Mutations in an antibody Fv directed at a bacterial RNA polymerase domain

The target was the C-terminal domain of the RNA polymerase alpha chain from Pedobacter.

Target sequence: MEKEDILDIPIEKLGFSSNFRRACDTMNVSTLNDITSVLPEQLINKKGFSYSWLGELSAYLDKKGLLHLLQRP

Starting Fv, numbered sequentially along each chain: VH: EVQLVESGGGLVQPGRSLRLSCAASGFYLLLNSMHWVRQVPGKGLEWVSGISPADGNTGYVKSVKGRFTISRDNAKNSLYLQMNSLRAEDTALYYCVKTLNYGDYGFFRQSWGQGTLVTVSS VL: DIQMTQSPSTLSASVGDRVTITCRASQSISNKLAWYQQKPGKAPKFLIYKASKLERGTPSRFSGSGDGTEFSLTISSLQPDDFATYYCLEYLNFPYTFGQGTKVEIK

Predicted starting complex, target first:
């Protein structure tokens, strides 16, 4: 499975915590691509956003070599 | 790549003001914890001020609280430190620092600038 | 405010020695402790976070331990490149506090 393919896999299939998945439902995001295509200002203003959510996301993306999709303009 | 370039240091008289700038590239300031850390030459490190990602909560070391203000301009991807009522003990090399600080998930991927020297002397 | 007491101030050791540096916090900081190495004229190098987790690029001879108020950095076999000043940092909540530093001298 190529790294880019993981961006369209439903988040519930990627092994995130229950709290993370619940926050994603509240934020109306279903895939990593839904998250990485949103501007940082819009992302932090979504209902359900938290430091804990951003931390779990960032650790996951870093492990997969994809953190730049979140952090680079 | 991640780059942090500080500027705005110099020689200034006590009681005056300076504004330090840190131009950042390769990452979004909004999604990172940003800090100023200072060091008197030949002495230890002192954390001065920080601003958290997203909500922008700020903090200051006791000796500068009320005199220094940290801020960011997301459009310019730049961090600032406004330093008012400068004192001799504020003389130091000032570093701009970025880190991913997400509590239980880590405090990692740190980058430091080269520093800008502030000298407060009559 | 949290005080960080780092010891010793200076440590002399030979290449190959096991070296331990300690930091004590004035109140519990859980595992929110970082370690840094600094050589003269350079910005600090980030080594360890969460008391024991190695940053990418930190040599495996470095290890950290501790929780609550007592923490240590150990270099299992001191190398010439390890001559430097080491700082701990508590990062529980703003304001953060560095320890005063430990200078490790090799000889």
């Amino acid at each position: 499975m190529e790294k880019e393919d993981i961006l369209d896999i439903p988040i519930e299939k990627l092994g995130f915590s229950s709290n993370f998945r619940r926050a994603c439902d509240t934020m109306n995001v279903s895939t990593l691509n839904d998250i990485t295509s949103v501007l940082p200002e819009q992302l932090i203003n979504k209902k359900g956003f938290s430091y804990s959510w951003l931390g779990e996301l960032s650790a996951y993306l870093d492990k997969k070599g994809l953190l730049h999709l979140l952090q680079r303009p | 790549e991640v780059q942090l370039v500080e500027s705005g240091g110099g020689l200034v008289q006590p009681g005056r003001s300076l504004r330090l700038s840190c131009a950042a590239s390769g990452f979004y300031l909004l999604l990172n914890s940003m800090h100023w850390v200072r060091q008197v030459p030949g002495k230890g490190l002192e954390w001065v001020s920080g601003i958290s990602p997203a909500d922008g909560n700020t903090g200051y070391v006791k000796s500068v609280k009320g005199r220094f203000t940290i801020s960011r301009d997301n459009a310019k991807n730049s961090l600032y430190l406004q330093m008012n009522s400068l004192r001799a003990e504020d003389t130091a090399l000032y570093y701009c620092v970025k880190t991913l600080n997400y509590g239980d998930y880590g405090f990692f991927r740190q980058s430091w600038g080269q520093g800008t020297l502030v000298t407060v002397s009559s | 405010d949290i005080q960080m007491t780092q010891s010793p101030s200076t440590l002399s050791a030979s290449v190959g020695d096991r070296v331990t540096i300690t930091c004590r916090a004035s109140q519990s900081i859980s595992n929110k402790l970082a370690w840094y190495q600094q050589k003269p004229g350079k910005a600090p190098k980030f080594l360890i976070y969460k008391a024991s987790k190695l940053e990418r690029g930190t040599p495996s001879r470095f290890s950290g331990s501790g929780d609550g108020t007592e923490f240590s950095l150990t270099i299992s076999s001191l190398q010439p490149d390890d001559f430097a000043t080491y700082y701990c940092l508590e990062y529980l909540n703003f304001p953060y506090t560095f320890g005063q530093g430990t200078k490790v001298e090799i000889k």

All structures and outcomes described here were computational predictions, and none was measured in the laboratory.

Under heavy-chain N32→G + light-chain R56→A, the interface was predicted to become far weaker than in the parent (the best design at each stage, here the starting Fv). N32 had hydrogen-bonded to target Q71, and R56 had grazed target D62. Neither replacement has a polar side chain, but the mutant could not be placed reliably, leaving the cause unresolved.

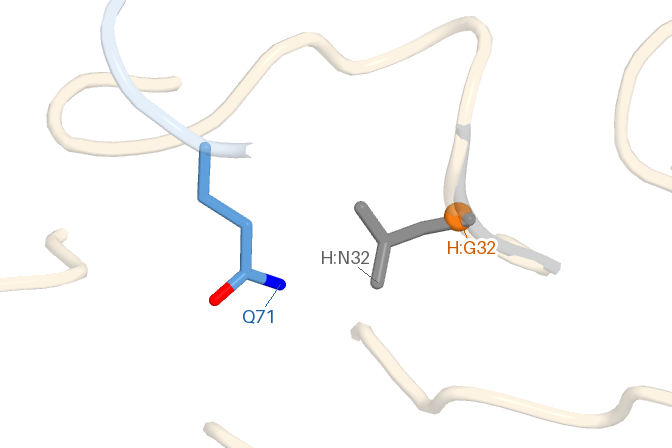
Heavy-chain N32→G near target Q71, with the old side chain in gray, the new in orange and target residues in blue. Dashes in these pictures mark polar contacts in a single prediction; the text counts only contacts that most of the models share.

Heavy-chain F107→L + F108→W was a probable improvement and became the parent. In CDR-H3, F107 had made no lasting contact, whereas L107 lay against target S58, A59 and D62. F108 had rested on target D62, but W108 lacked a stable contact. The helix contact thus passed between neighbors, although neither mutation could be credited alone.

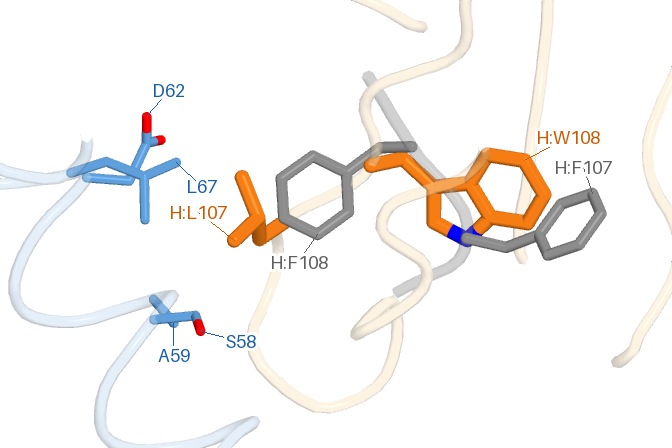
Heavy-chain F107→L + F108→W, overlaid near target S58, A59, D62 and L67.

The heavy-chain Y105→L + L107→Y mutant was predicted to lose much of its affinity. Y105 had hydrogen-bonded to the backbone of target S52 and covered G55, E56 and A59. Leucine cannot form that side-chain bond, and tyrosine may have fitted poorly where L107 met the helix, but no dependable pose emerged to show either effect.

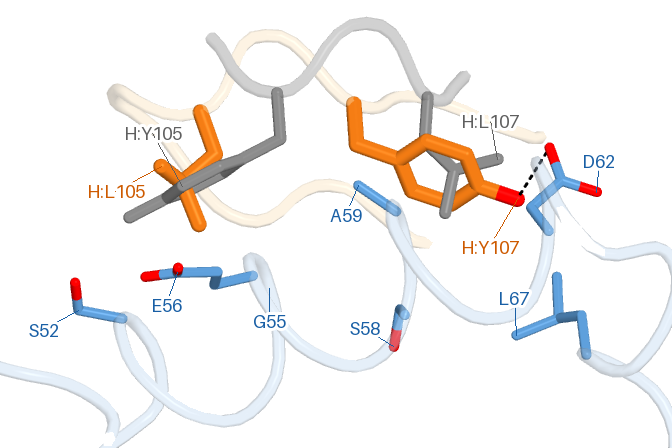
Heavy-chain Y105→L + L107→Y beside the target helix from S52 to D62.

Heavy-chain Y102→V + Y105→I was probably a much worse binder. Y102 had lain across target Y51, L54, G55 and S58, with Y105 on the same helix. No pose was trustworthy, but short, branched side chains plausibly could not cover the surface that small residues such as target G55 leave open to flat rings.

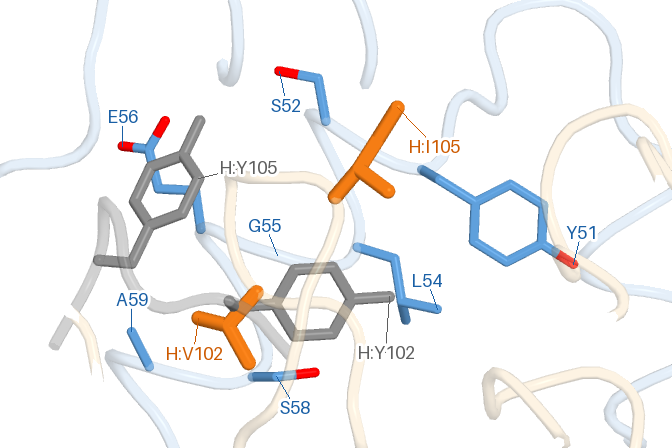
Heavy-chain Y102→V + Y105→I near target Y51, L54, G55 and S58.

By the model's reckoning, heavy-chain P53→A bound more weakly than the parent. This CDR-H2 position exchanged proline's packing against target Y51 for a backbone hydrogen bond to the same residue. The exchange appeared unfavorable in this background.

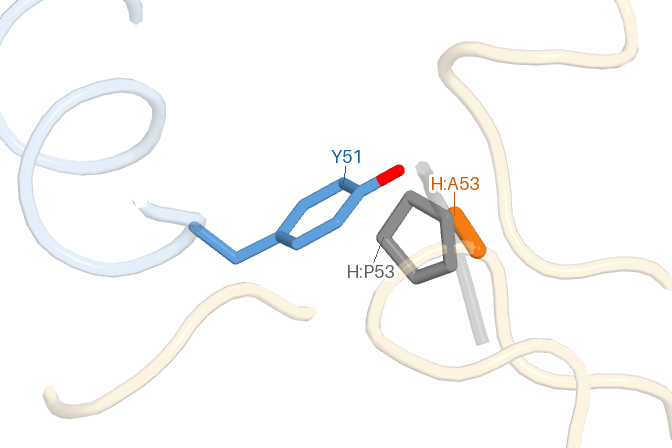
Heavy-chain P53→A beside target Y51.

With heavy-chain L107→F + W108→Y, the modelled interface became weaker. F107 gave up the leucine's contacts with target S58, A59 and D62, and Y108 only brushed those residues. Neither position now covered this patch well, which may explain the decline.

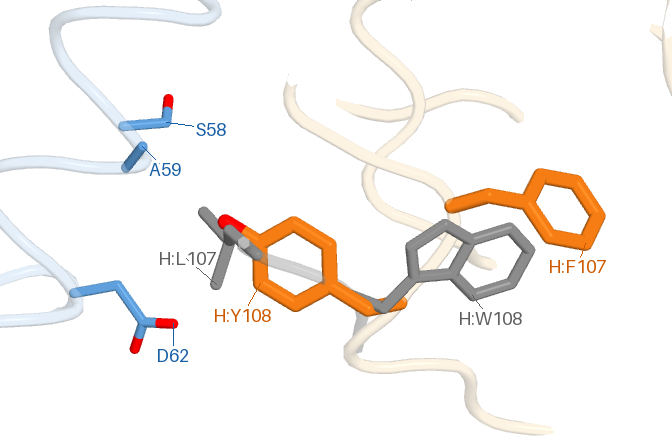
Heavy-chain L107→F + W108→Y, overlaid near target S58, A59 and D62.

Heavy-chain A54→V was a likely improvement and was carried forward. Valine kept alanine's contacts with target I44 and F49, and its extra methyl groups presumably filled this hydrophobic patch more completely. Heavy-chain Y28 also gained contact with target L70.

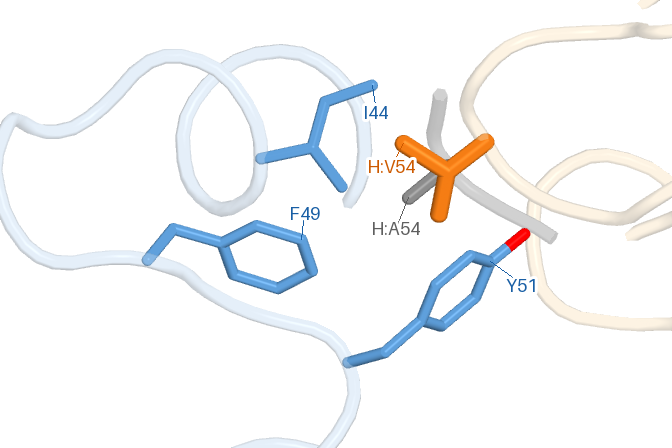
Heavy-chain A54→V near target I44, F49 and Y51.

The heavy-chain L31→W + N32→V mutant was expected to suffer a large loss of affinity. In CDR-H1, L31 had touched target P40 and L70. Tryptophan additionally reached target L43, I44, F49, L54 and Q71 and hydrogen-bonded to the L70 backbone, while V32 lost the hydrogen bond to Q71. Crowding or the missing polar partner may have outweighed the wider contact.

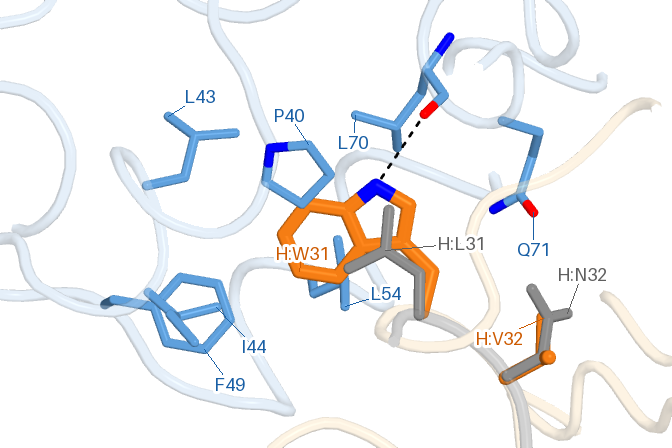
Heavy-chain L31→W + N32→V near target P40, I44, L70 and Q71.

Heavy-chain P53→A + D55→S + L107→F was probably a better binder and replaced the parent. A53 again formed a backbone hydrogen bond to target Y51, and S55 lightly touched Y51 where aspartate had made no lasting contact. F107 withdrew from the target, but heavy-chain W108 now met target S58, and heavy-chain Y102 hydrogen-bonded to target Q71. Heavy-chain Y105 traded its hydrogen bond with target S52 for packing. P53→A and L107→F had both appeared in poorer mutants, so their effects seemed to depend on context, and D55→S was never tested alone.

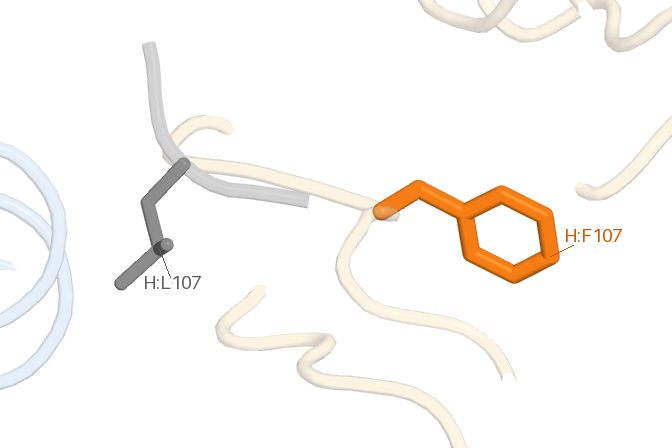
Heavy-chain L107→F in overlay, with no target residue near enough to be drawn.

The model judged heavy-chain L31→Y + V54→Q + Y102→F a far weaker binder than the parent. Y31 extended to target L43, I44 and L54, whereas polar Q54 left the hydrophobic I44 and F49 and kept only Y51. F102 stayed on the helix but, lacking a hydroxyl, lost the hydrogen bond to target Q71. Any of these changes could have contributed.

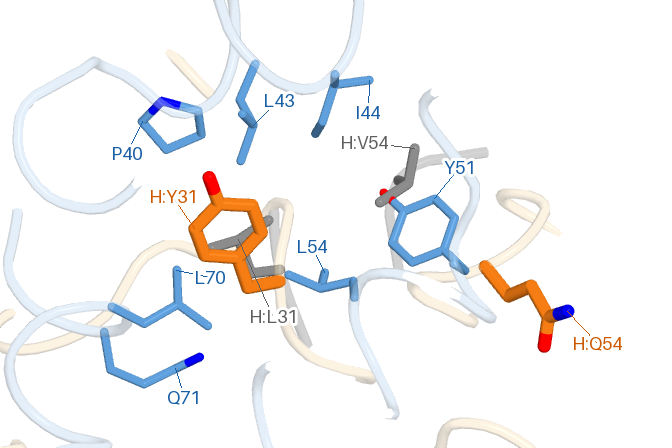
Heavy-chain L31→Y + V54→Q near target P40, I44, Y51 and L70.

Under heavy-chain Y28→S, the predicted interface weakened sharply. Serine retained contact with target P40 and Q71, including the backbone-to-backbone hydrogen bond, but no longer reached R72 or P73. The bond between heavy-chain Y102 and target Q71 also disappeared. Backbone pairing alone thus seemed insufficient to hold the target's C-terminal tail.

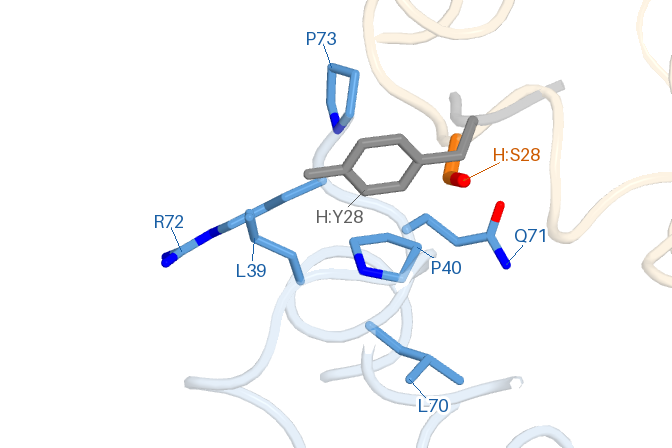
Heavy-chain Y28→S near target P40, Q71, R72 and P73.

Heavy-chain Y28→F was a probable severe impairment. The Fv adopted a different pose, in which F28 left the tail and lay against target P40, E41, I44, F49, Y51 and L54. The tyrosine hydroxyl had shown no hydrogen bond to the target, so the contacts did not explain why its removal mattered so much.

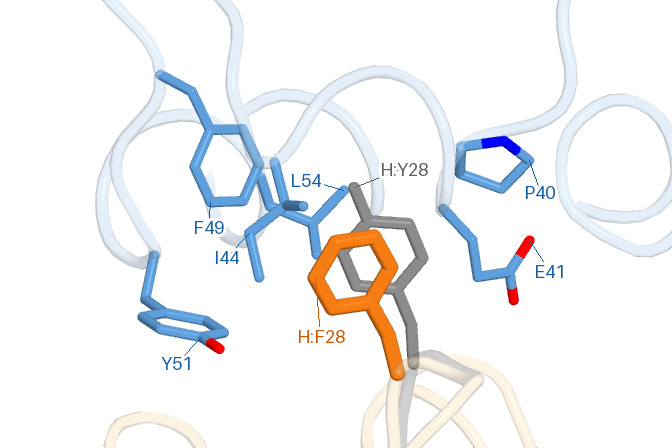
Heavy-chain Y28→F, overlaid near target P40, E41, I44, F49, Y51 and L54.

The heavy-chain Y28→I + L31→W + R109→N mutant was computed to lose considerable affinity. I28 preserved the tyrosine's contacts, and W31 again spread toward target L43, I44, F49 and L54. Neutral N109 lost arginine's salt bridge with target D62 and only skimmed L67, while heavy-chain Y102 lost its bond to target Q71. The missing charge pair and the bulk at position 31 were both plausible causes.

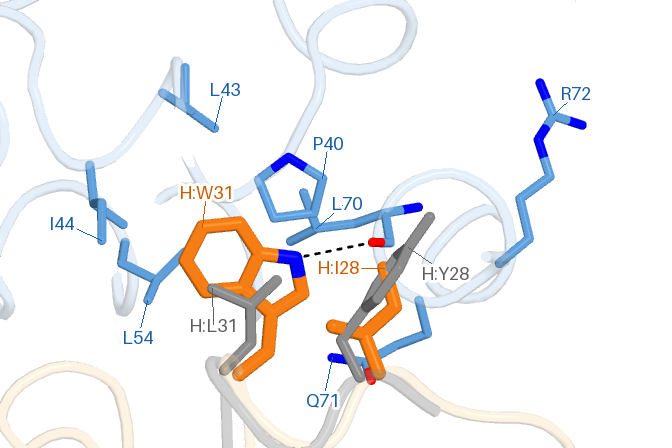
Heavy-chain Y28→I + L31→W near target P40, L70, Q71 and R72.

Heavy-chain G26→D + Y28→V + Y105→T was probably a far poorer binder. G26 had sat at the edge of the target's tail, Y28 against that tail, and Y105 on target S52 and G55. Shrinking both tyrosines may have loosened separate anchors, although the pose was too uncertain to tell.

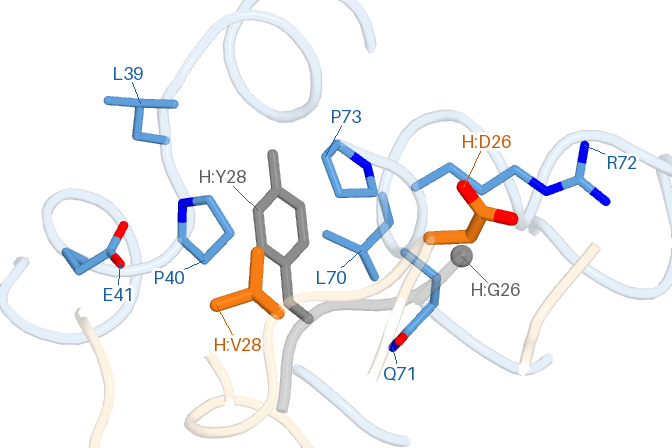
Heavy-chain G26→D + Y28→V, overlaid on the parent's pose near target P40, Q71, R72 and P73.

In the model's estimate, heavy-chain S55→T + G103→D + Y105→R bound much more weakly than the parent. R105 hydrogen-bonded to target S52 and contacted G55 and E56, but T55 and D103 lost their predecessors' light contact with target Y51. Heavy-chain F107 moved onto target S58 and A59, while heavy-chain W108 lost its contact with S58 and a hydrogen bond to D62. The new bonds apparently did not compensate for this rearrangement of CDR-H3.

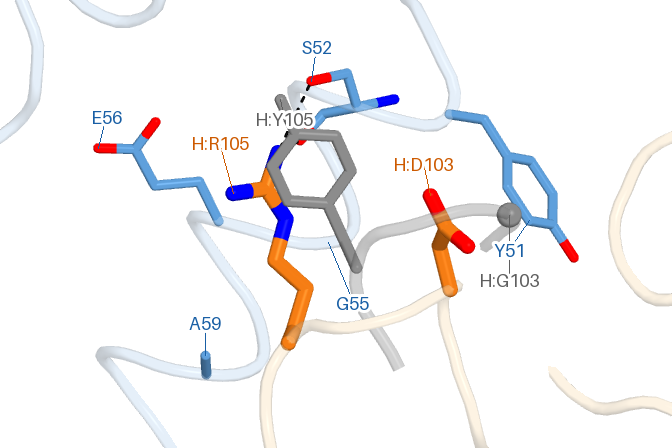
Heavy-chain G103→D + Y105→R near target Y51, S52, G55 and E56.

With heavy-chain L31→Y, the interface was predicted to become much weaker. Tyrosine kept the leucine's contacts with target P40 and L70 and added L54 and Q71, but heavy-chain Y102 lost its hydrogen bond to Q71. Together with the earlier aromatic substitutions here, this suggested that a large ring disturbed the arrangement around target Q71.

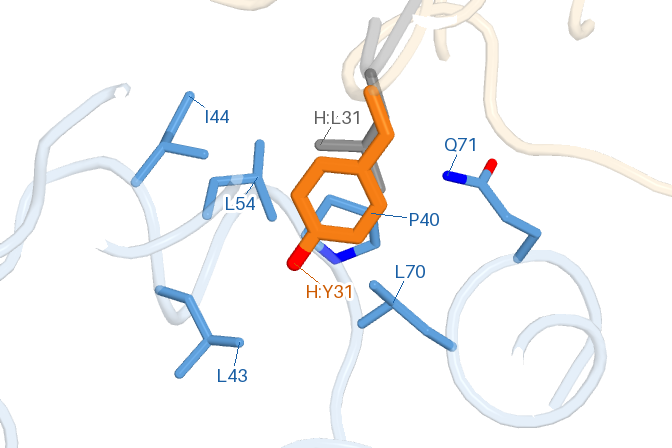
Heavy-chain L31→Y near target P40, L54, L70 and Q71.

Heavy-chain F27→N + Y102→R was a likely major impairment. F27 had only grazed target Q71 and P73, whereas Y102 had covered L54, G55 and S58 and hydrogen-bonded to Q71. A flexible, charged arginine may have suited that uncharged patch poorly, but without a reliable pose the mutations could not be told apart.

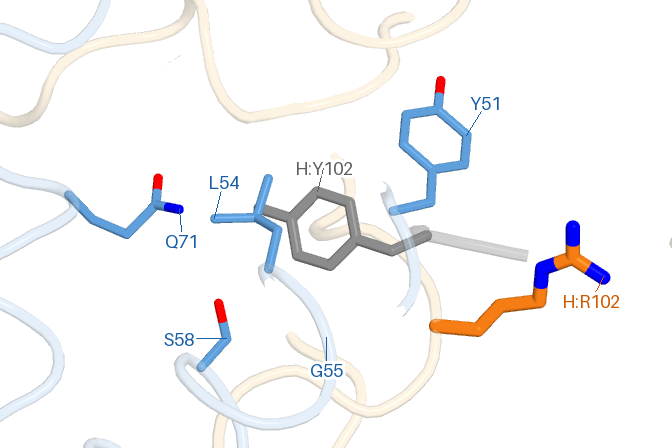
Heavy-chain Y102→R, overlaid on the parent's pose near target L54, G55, S58 and Q71.

The best design overall carried heavy-chain P53→A + A54→V + D55→S + F108→W, with position 107 returned to phenylalanine. It had a confidently modelled interface and was predicted to bind far better than the starting Fv.

Final sequence: VH: EVQLVESGGGLVQPGRSLRLSCAASGFYLLLNSMHWVRQVPGKGLEWVSGISAVSGNTGYVKSVKGRFTISRDNAKNSLYLQMNSLRAEDTALYYCVKTLNYGDYGFWRQSWGQGTLVTVSS VL: DIQMTQSPSTLSASVGDRVTITCRASQSISNKLAWYQQKPGKAPKFLIYKASKLERGTPSRFSGSGDGTEFSLTISSLQPDDFATYYCLEYLNFPYTFGQGTKVEIK

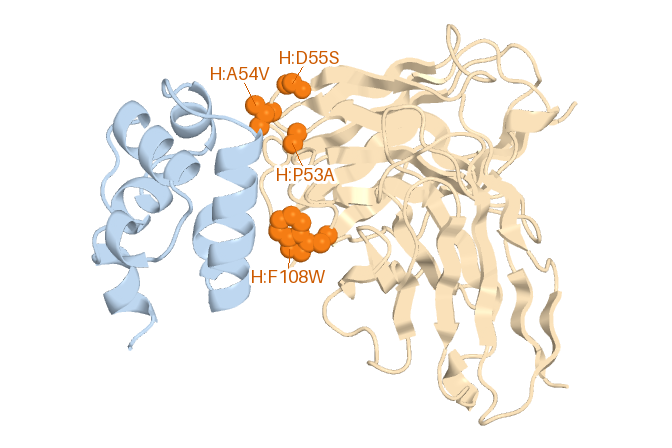
The final complex, with the target in pale blue, the Fv in pale orange and side chains differing from the start as orange spheres.

The predictions favored a binder that held the target's tail, hydrophobic patch and helix together, mainly through the heavy chain. At the tail, they favored tyrosine at heavy-chain 28 against target Q71 to P73, with heavy-chain N32 and Y102 hydrogen-bonding to Q71. The patch around target P40, I44, F49 and L70 suited moderately sized aliphatic side chains, namely heavy-chain L30, L31 and V54, with the backbone of A53 bonding to nearby target Y51. The helix from target S52 to S58 was best covered by the rings of heavy-chain Y102, Y105 and W108. Target D62 accepted a hydrogen bond from heavy-chain W108 and salt bridges from heavy-chain R109 and light-chain R56.

The predictions argued against serine or phenylalanine at heavy-chain 28 and large aromatics at 31, even when these touched more of the target. Mutants that replaced heavy-chain N32, Y102, Y105 or R109, or made position 54 polar, also fared poorly, although each carried other mutations that may have shared the blame.